User: The target is small ribosomal subunit protein bS6 from unclassified Nitrospirota.

Target sequence: MPQLYESLFILRPSLADEDIPKMLDKVKATVERAGGTVEHLSNWGKRKLAYEIKQEKKGIYVQLNYRGNGAVVAELERLFRLDDAALKYLTVKVEDNKLPPAATEHAKEPEHGGVQ

Starting nanobody, numbered sequentially: EVQLVESGGGLVQPGGSLRLSCAASGFSFSLAHIIGWVRRAPGKGEELVAYYIFFYQTTDYADSVKGRFTISADISKNTAYLQMNSLRVEDTAVYYCAKGDLENDGEFDHWGQGTLVTVSS

Backbone model:
């Protein structure tokens, strides 16, 4: 069973709207090329940290959940270190048995039946 | 079924120590989360005494507890802690664990039931 990871990363807020999806595709491709599987990607958009905490860290916040091994993590974090669009990142292991199964939508939409 | 459950409160003499725990159930702590400890003393409003931001690995404290209290969290145990040292009578309060999410600007959206800390000679 592949290990579940969470990476949260910040992209430069000055990225052009067209470059954001390109960077996200690059992130997903890096995970898959290294043998992992992306389970969920959530782009929160441009953010400042909450007003009650009074810390302001501006950027585009993206949360990514994926499965793989340490080699997948290493390749993804290498991308973040080398790409000047990534300002900050952190990765943690996630325990499967503590996640709600909310992401398991009933998959009644096979590719052949949905589009064309 | 998202729950935060505090424990570790009790009666202690001034100068003593307590360690509060906050266990999450029905969900896992994540980098997106902020954990706070909020206390409520009789006749007083709520005071945010400490918070921890997983993604930034940063903490901050109210001036009233700085140097005496330490917040920490262990994602592998799905638990956050508040170590309270050099306790004073004015620290007497019900202590609540609260969770916020960076996606929602860190606003606390889940609260525990609270645990009572009484500091009395």
């Amino acid at each position: 069973m592949p290990q579940l990871y969470e990476s949260l990363f910040i992209l430069r807020p000055s990225l052009a709207d067209e470059d954001i999806p390109k960077m996200l595709d690059k992130v997903k491709a890096t995970v898959e090329r290294a043998g992992g599987t992306v389970e969920h990607l959530s782009n929160w958009g441009k953010r400042k940290l909450a007003y009650e905490i009074k810390q302001e860290k501006k950027g585009i916040y993206v949360q990514l959940n994926y499965r793989g091994n340490g080699a997948v993590v290493a390749e993804l974090e290498r991308l973040f270190r080398l790409d000047d669009a990534a300002l900050k990142y952190l990765t943690v292991k996630v325990e499967d048995n503590k996640l709600p199964p909310a992401a398991t939508e009933h998959a009644k939409e096979p590719e052949h039946g949905g589009v064309q | 079924e998202v729950q935060l459950v505090e424990s570790g409160g009790g009666l202690v003499q001034p100068g003593g120590s307590l360690r509060l725990s906050c266990a999450a159930s029905g969900f896992s702590f994540s980098l997106a989360h902020i954990i706070g400890w909020v206390r409520r003393a009789p006749g007083k409003g709520e005071e945010l005494v400490a918070y921890y931001i997983f993604f930034y690995q940063t903490t901050d404290y109210a001036d009233s507890v700085k140097g005496r209290f330490t917040i920490s969290a262990d994602i592998s145990k799905n638990t956050a802690y508040l170590q309270m040292n050099s306790l004073r009578v004015e620290d007497t309060a019900v202590y609540y664990c609260a969770k916020g999410d960076l996606e929602n600007d860190g606003e606390f959206d889940h609260w525990g039931q609270g645990t009572l800390v009484t500091v009395s000679s």

Expert: All structures and effects here are computed by a model, so real binding may differ.

User: The first mutant changes the binder's S to A at position 28 and F to H at 55. What happens?

Expert: S28 hydrogen-bonds to target K98, while F55 sits against target L8, I10, Y61, K88, Y89 and L90. The mutant ranks far lower than the start, with no reliable pose. Histidine may be too polar for that largely hydrophobic patch.

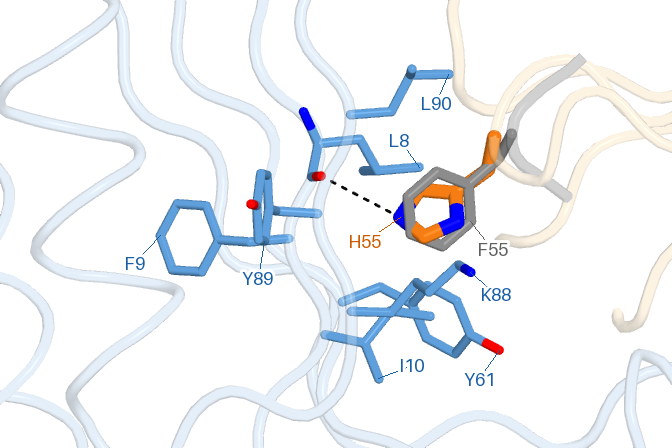
F to H at 55 (old side chain gray, new orange) near target L8, Y61 and L90 (blue). Dashes in these pictures mark polar contacts in a single prediction; the discussion ignores those that don't recur across predictions.

User: What about S to G at 28 and A to S at 32?

Expert: These CDR1 residues touch target K98 and W44, respectively. The predicted effect is positive, making this the incumbent. G28 hydrogen-bonds backbone to backbone with K98, S32 keeps W44, and binder S30 and I75 gain target Q63 and V92. Glycine's flexibility may help the loop settle.

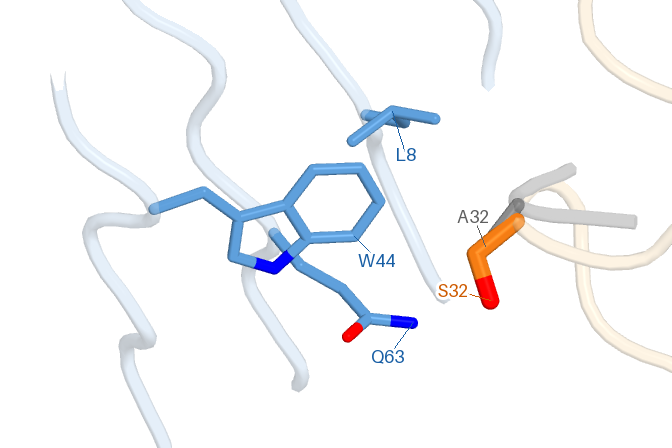
A to S at 32, beside target W44 and Q63.

User: Y to N at 51, F to Y at 54 and L to D at 102?

Expert: Binder Y51 meets the target's own Y51, F54 grazes target L90, and L102 rests on target W44. This ranks lower. The binder shifts, N51 lacks steady contact, and D102 only brushes target Y61, suggesting a cost for lost hydrophobic packing.

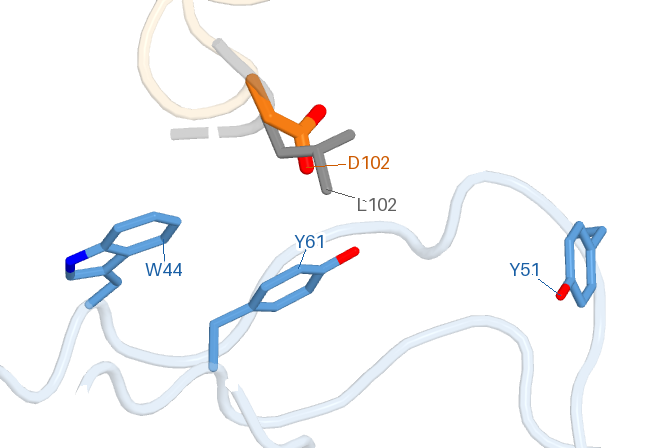
L to D at 102, with target W44 and Y61.

User: Y to F at 56 and D to N at 101?

Expert: Y56, in CDR2, touches target I53 and K88 and hydrogen-bonds to Y61; D101 grazes target W44. The pair is predicted to strengthen binding and is kept. F56 lies against target I10, L49, K57, Y61 and K88, while N101 stays peripheral. Broader packing or the removed charge could be responsible.

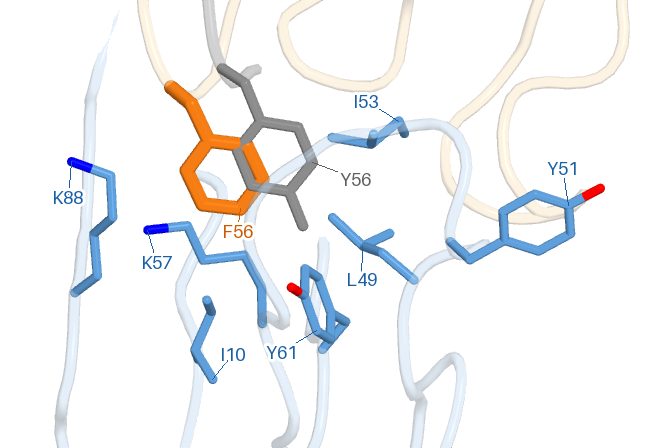
Y to F at 56, among target I10, L49 and Y61.

User: L to S at 31 and Y to D at 51?

Expert: L31 nestles among target E6, L8, L90 and V92, while binder Y51 skims target E52 through K54. The predicted effect is strongly negative. No dependable pose emerges, perhaps because serine cannot fill leucine's place.

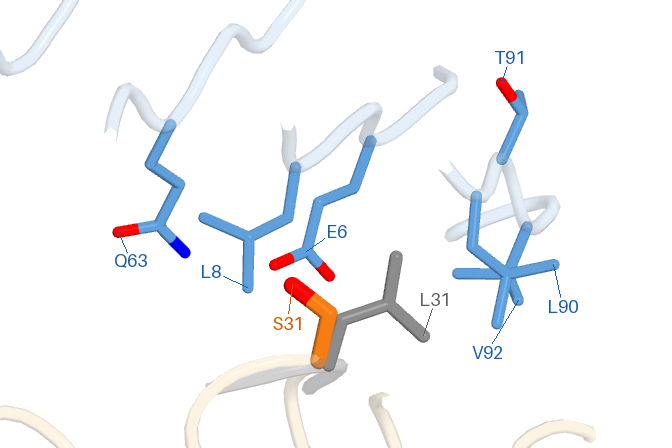
L to S at 31, overlaid on the incumbent's pose near target L8 and V92.

User: L to I at 31, S to V at 32 and E to D at 103?

Expert: L31 occupies that same patch, S32 and E103 touch target W44, and E103's backbone bonds to target R47. This mutant ranks much lower. Those contacts survive in a shifted pose, though binder I34 loses target I53, so contacts explain little of the drop.

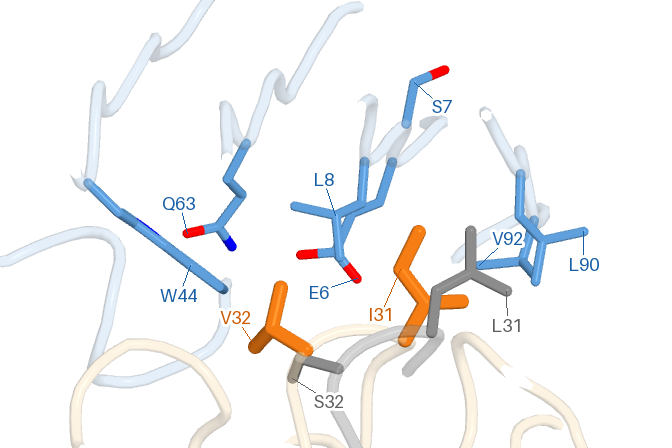
L to I at 31 and S to V at 32, near target L8 and W44.

User: G to S at 28 and F to E at 56?

Expert: G28 brushes target K98, and F56 covers the patch around target I10 and L49. Binding is predicted to weaken sharply. The pose moves, with S28 on target L99 and E56 bonding to target Y51. A carboxylate probably suits the ring's former site poorly.

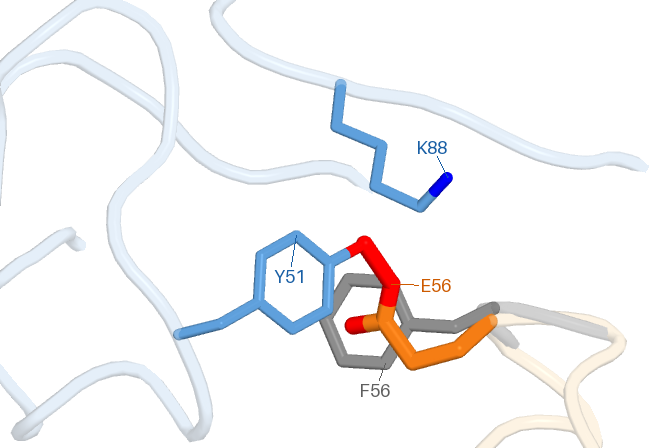
F to E at 56 near target Y51 and K88, with the old binder overlaid on the new pose.

User: L to Y at 31 and F to Q at 55?

Expert: Both old residues press on target L8 and L90. The mutant ranks far lower and cannot be placed reliably. Tyrosine may crowd the strands, and glutamine may be too polar.

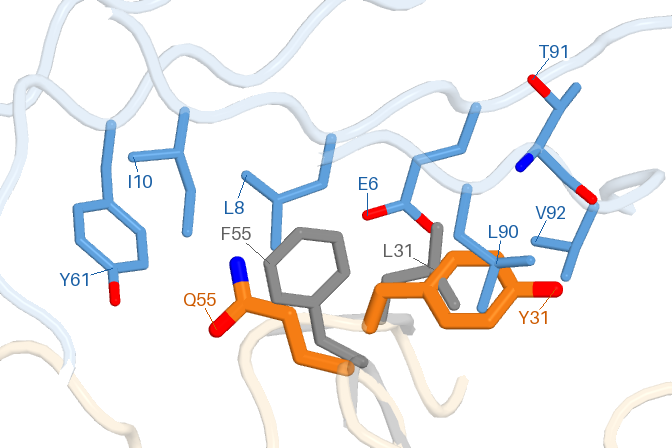
L to Y at 31 and F to Q at 55, overlaid on the incumbent's pose near target L8 and L90.

User: F to W at 56 and L to F at 102?

Expert: F56 and L102 share target L49, and L102 also meets target W44. The predicted effect is negative. W56 hydrogen-bonds to target Y61 and F102 adds target L8 and Y61, but binder I34 and Q57 lose contacts. Larger rings may displace their neighbors.

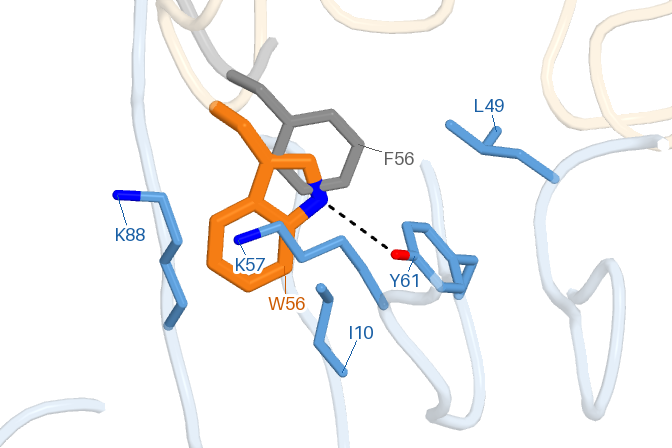
F to W at 56, near target I10 and Y61.

User: L to M at 31, S to L at 32 and D to L at 105?

Expert: L31 lies on the target's strands, S32 meets its W44, and D105 skims its K48 and L49. This ranks much lower, without a credible pose. Longer side chains may not fit beneath CDR1.

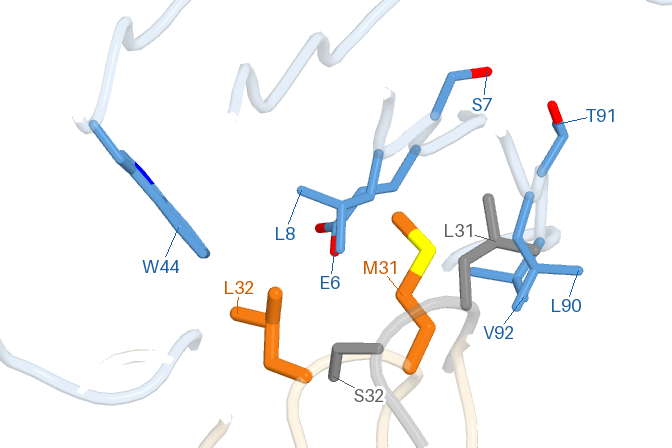
L to M at 31 and S to L at 32, near target L8 and W44.

User: G to D at 28, N to Y at 101 and D to M at 105?

Expert: The old residues only graze the target, around K98, W44 and L49, respectively. The changes are predicted to weaken binding greatly. No trustworthy pose results, which such light contacts do not explain.

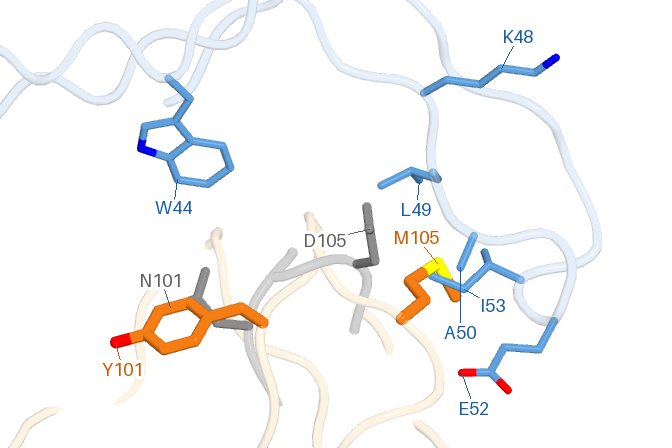
N to Y at 101 and D to M at 105, overlaid on the incumbent's pose near target W44 and L49.

User: G to I at 28, F to Y at 56 and G to L at 106?

Expert: G28 brushes target K98, F56 covers the target's I10 patch, and G106 has no stable partner. This ranks higher and becomes the incumbent. In a shifted pose, I28 meets target L99, Y56 hydrogen-bonds to target Y61 and the A50 backbone, and L106 remains free. Those bonds may help, though no change is isolated.

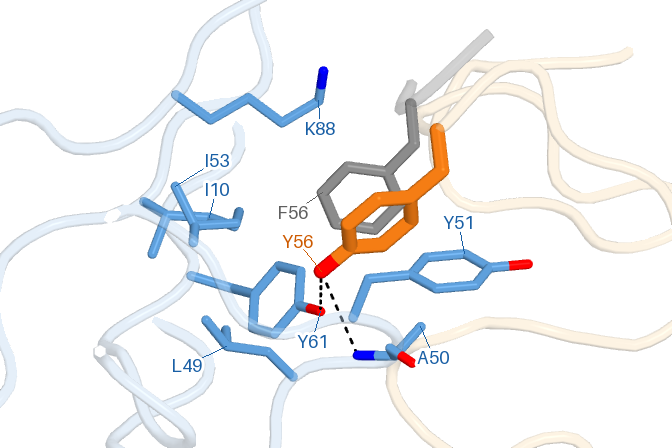
F to Y at 56, among target A50, Y51 and Y61.

User: S to V at 32 and Y to W at 56?

Expert: S32 touches target W44, and Y56 bridges target A50 and Y61. The mutant ranks lower. As the pose shifts, V32 adds target Q63, and W56 packs more widely but loses the A50 bond, which bulk may not replace.

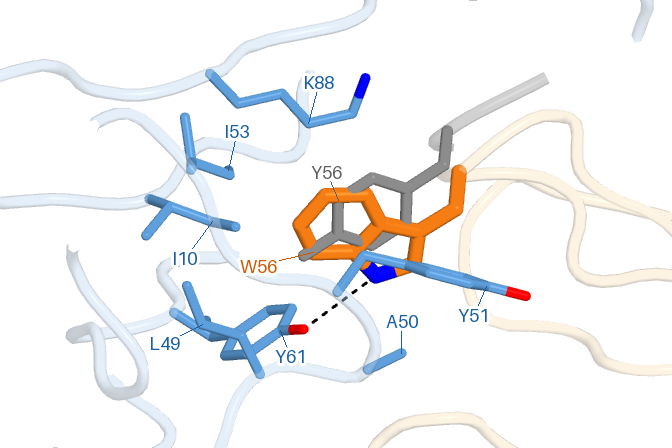
Y to W at 56, near target A50 and Y61.

User: N to Y at 101 and E to L at 103?

Expert: In CDR3, N101 grazes target W44, while E103 engages target W44 and R47. Binding is predicted to weaken. Y101 reaches target K108 and L103 packs against target W44, R47 and Y61. The accompanying shift breaks the hydrogen bonds to target R47 and A50, a plausible cost.

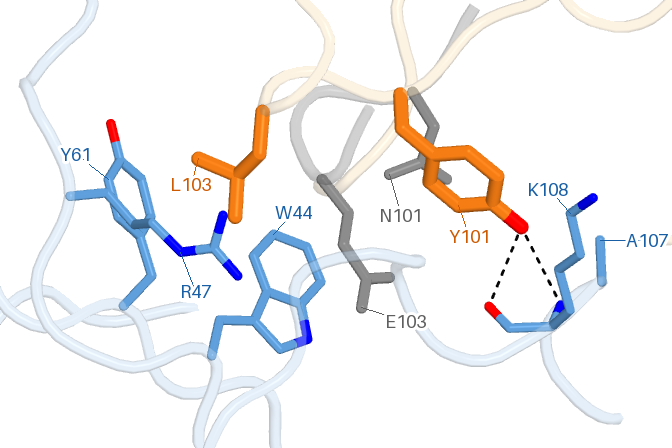
N to Y at 101 and E to L at 103, with target W44, R47 and K108.

User: T to P at 58 and L to N at 102?

Expert: T58 hydrogen-bonds to target Y51, and L102 rests on target W44. The predicted effect is strongly negative. Both contacts vanish, and binder E103 trades target W44 and R47 for Y61. Leucine may hold CDR3 in place, though proline could also distort CDR2.

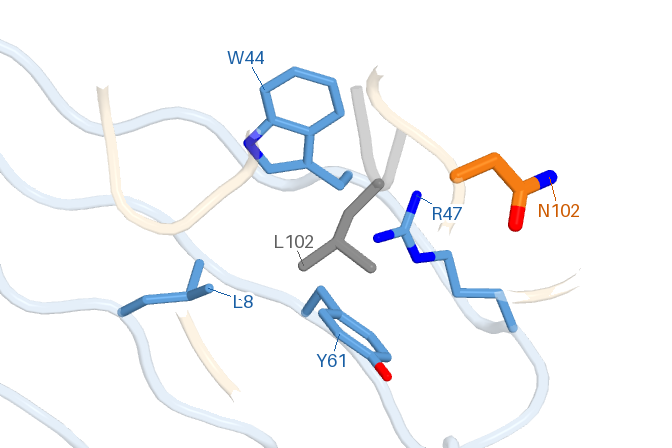
L to N at 102, near target W44 and R47.

User: I to L at 53, F to Y at 55 and T to D at 58?

Expert: Binder I53 skims target A50, F55 sits on the target's strands, and T58 bonds to target Y51. This ranks far lower, with no convincing pose. Burying a hydroxyl at 55 or adding charge at 58 may be costly.

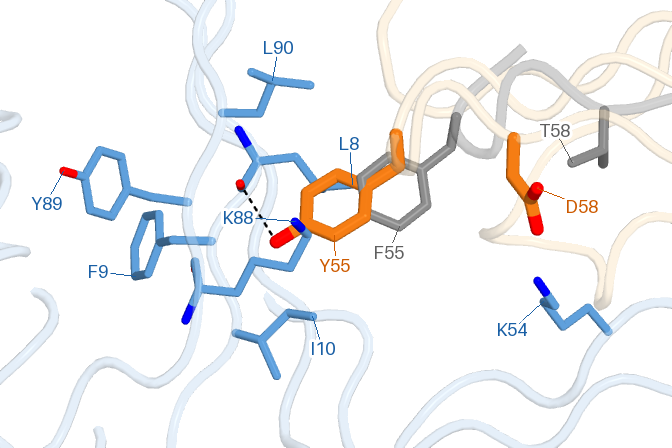
F to Y at 55 and T to D at 58, with target L8, K54 and L90.

User: I to T at 28 and Y to E at 56?

Expert: I28 touches target L99, and Y56 bonds to target A50 and Y61. The pair is predicted to weaken binding severely. No reliable pose forms, again suggesting that glutamate cannot replace the ring.

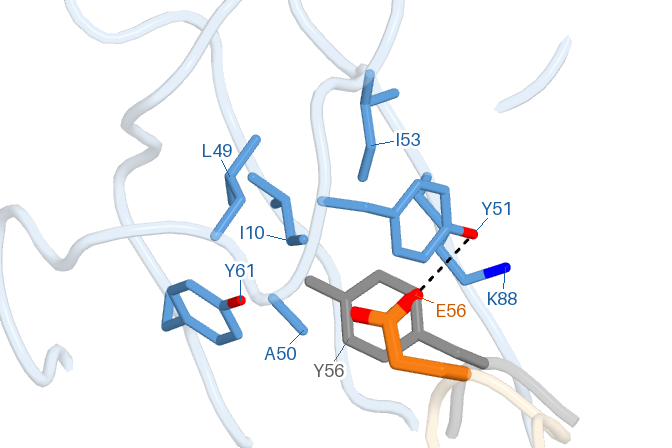
Y to E at 56, near target A50 and Y61.

User: Which design is best overall?

Expert: The incumbent ranks far higher than the start, with moderate confidence in its predicted interface. It carries S to I at 28, A to S at 32, D to N at 101 and G to L at 106, with tyrosine restored at 56.

Final sequence: EVQLVESGGGLVQPGGSLRLSCAASGFIFSLSHIIGWVRRAPGKGEELVAYYIFFYQTTDYADSVKGRFTISADISKNTAYLQMNSLRVEDTAVYYCAKGNLENDLEFDHWGQGTLVTVSS

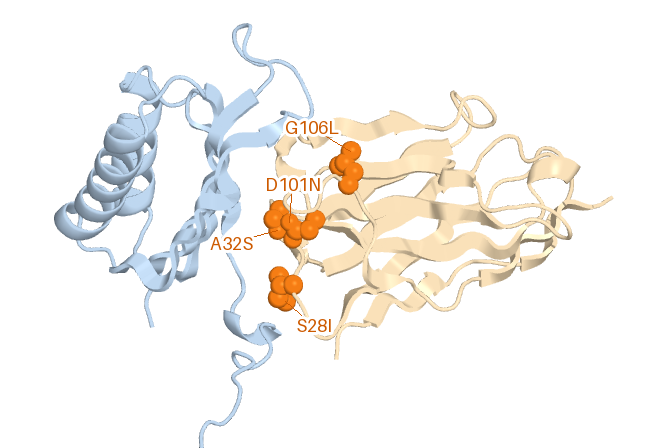
The final complex, target pale blue and binder pale orange, with changed side chains as orange spheres.

User: What does this target want from a binder?

Expert: The predictions favor hydrophobic L31 and F55 on the strands around target L8 and L90. Position 56 suits phenylalanine or tyrosine, the latter able to bond to target A50 and Y61. Binder S32, L102 and E103 cover target W44, E103's backbone and acidic D105 engage target R47, and T58 bonds to target Y51.

Because changes come in groups, individual blame is uncertain. Still, the predictions argue against replacing L31 or F55, enlarging S32, putting glutamate or tryptophan at 56, or making 102 polar.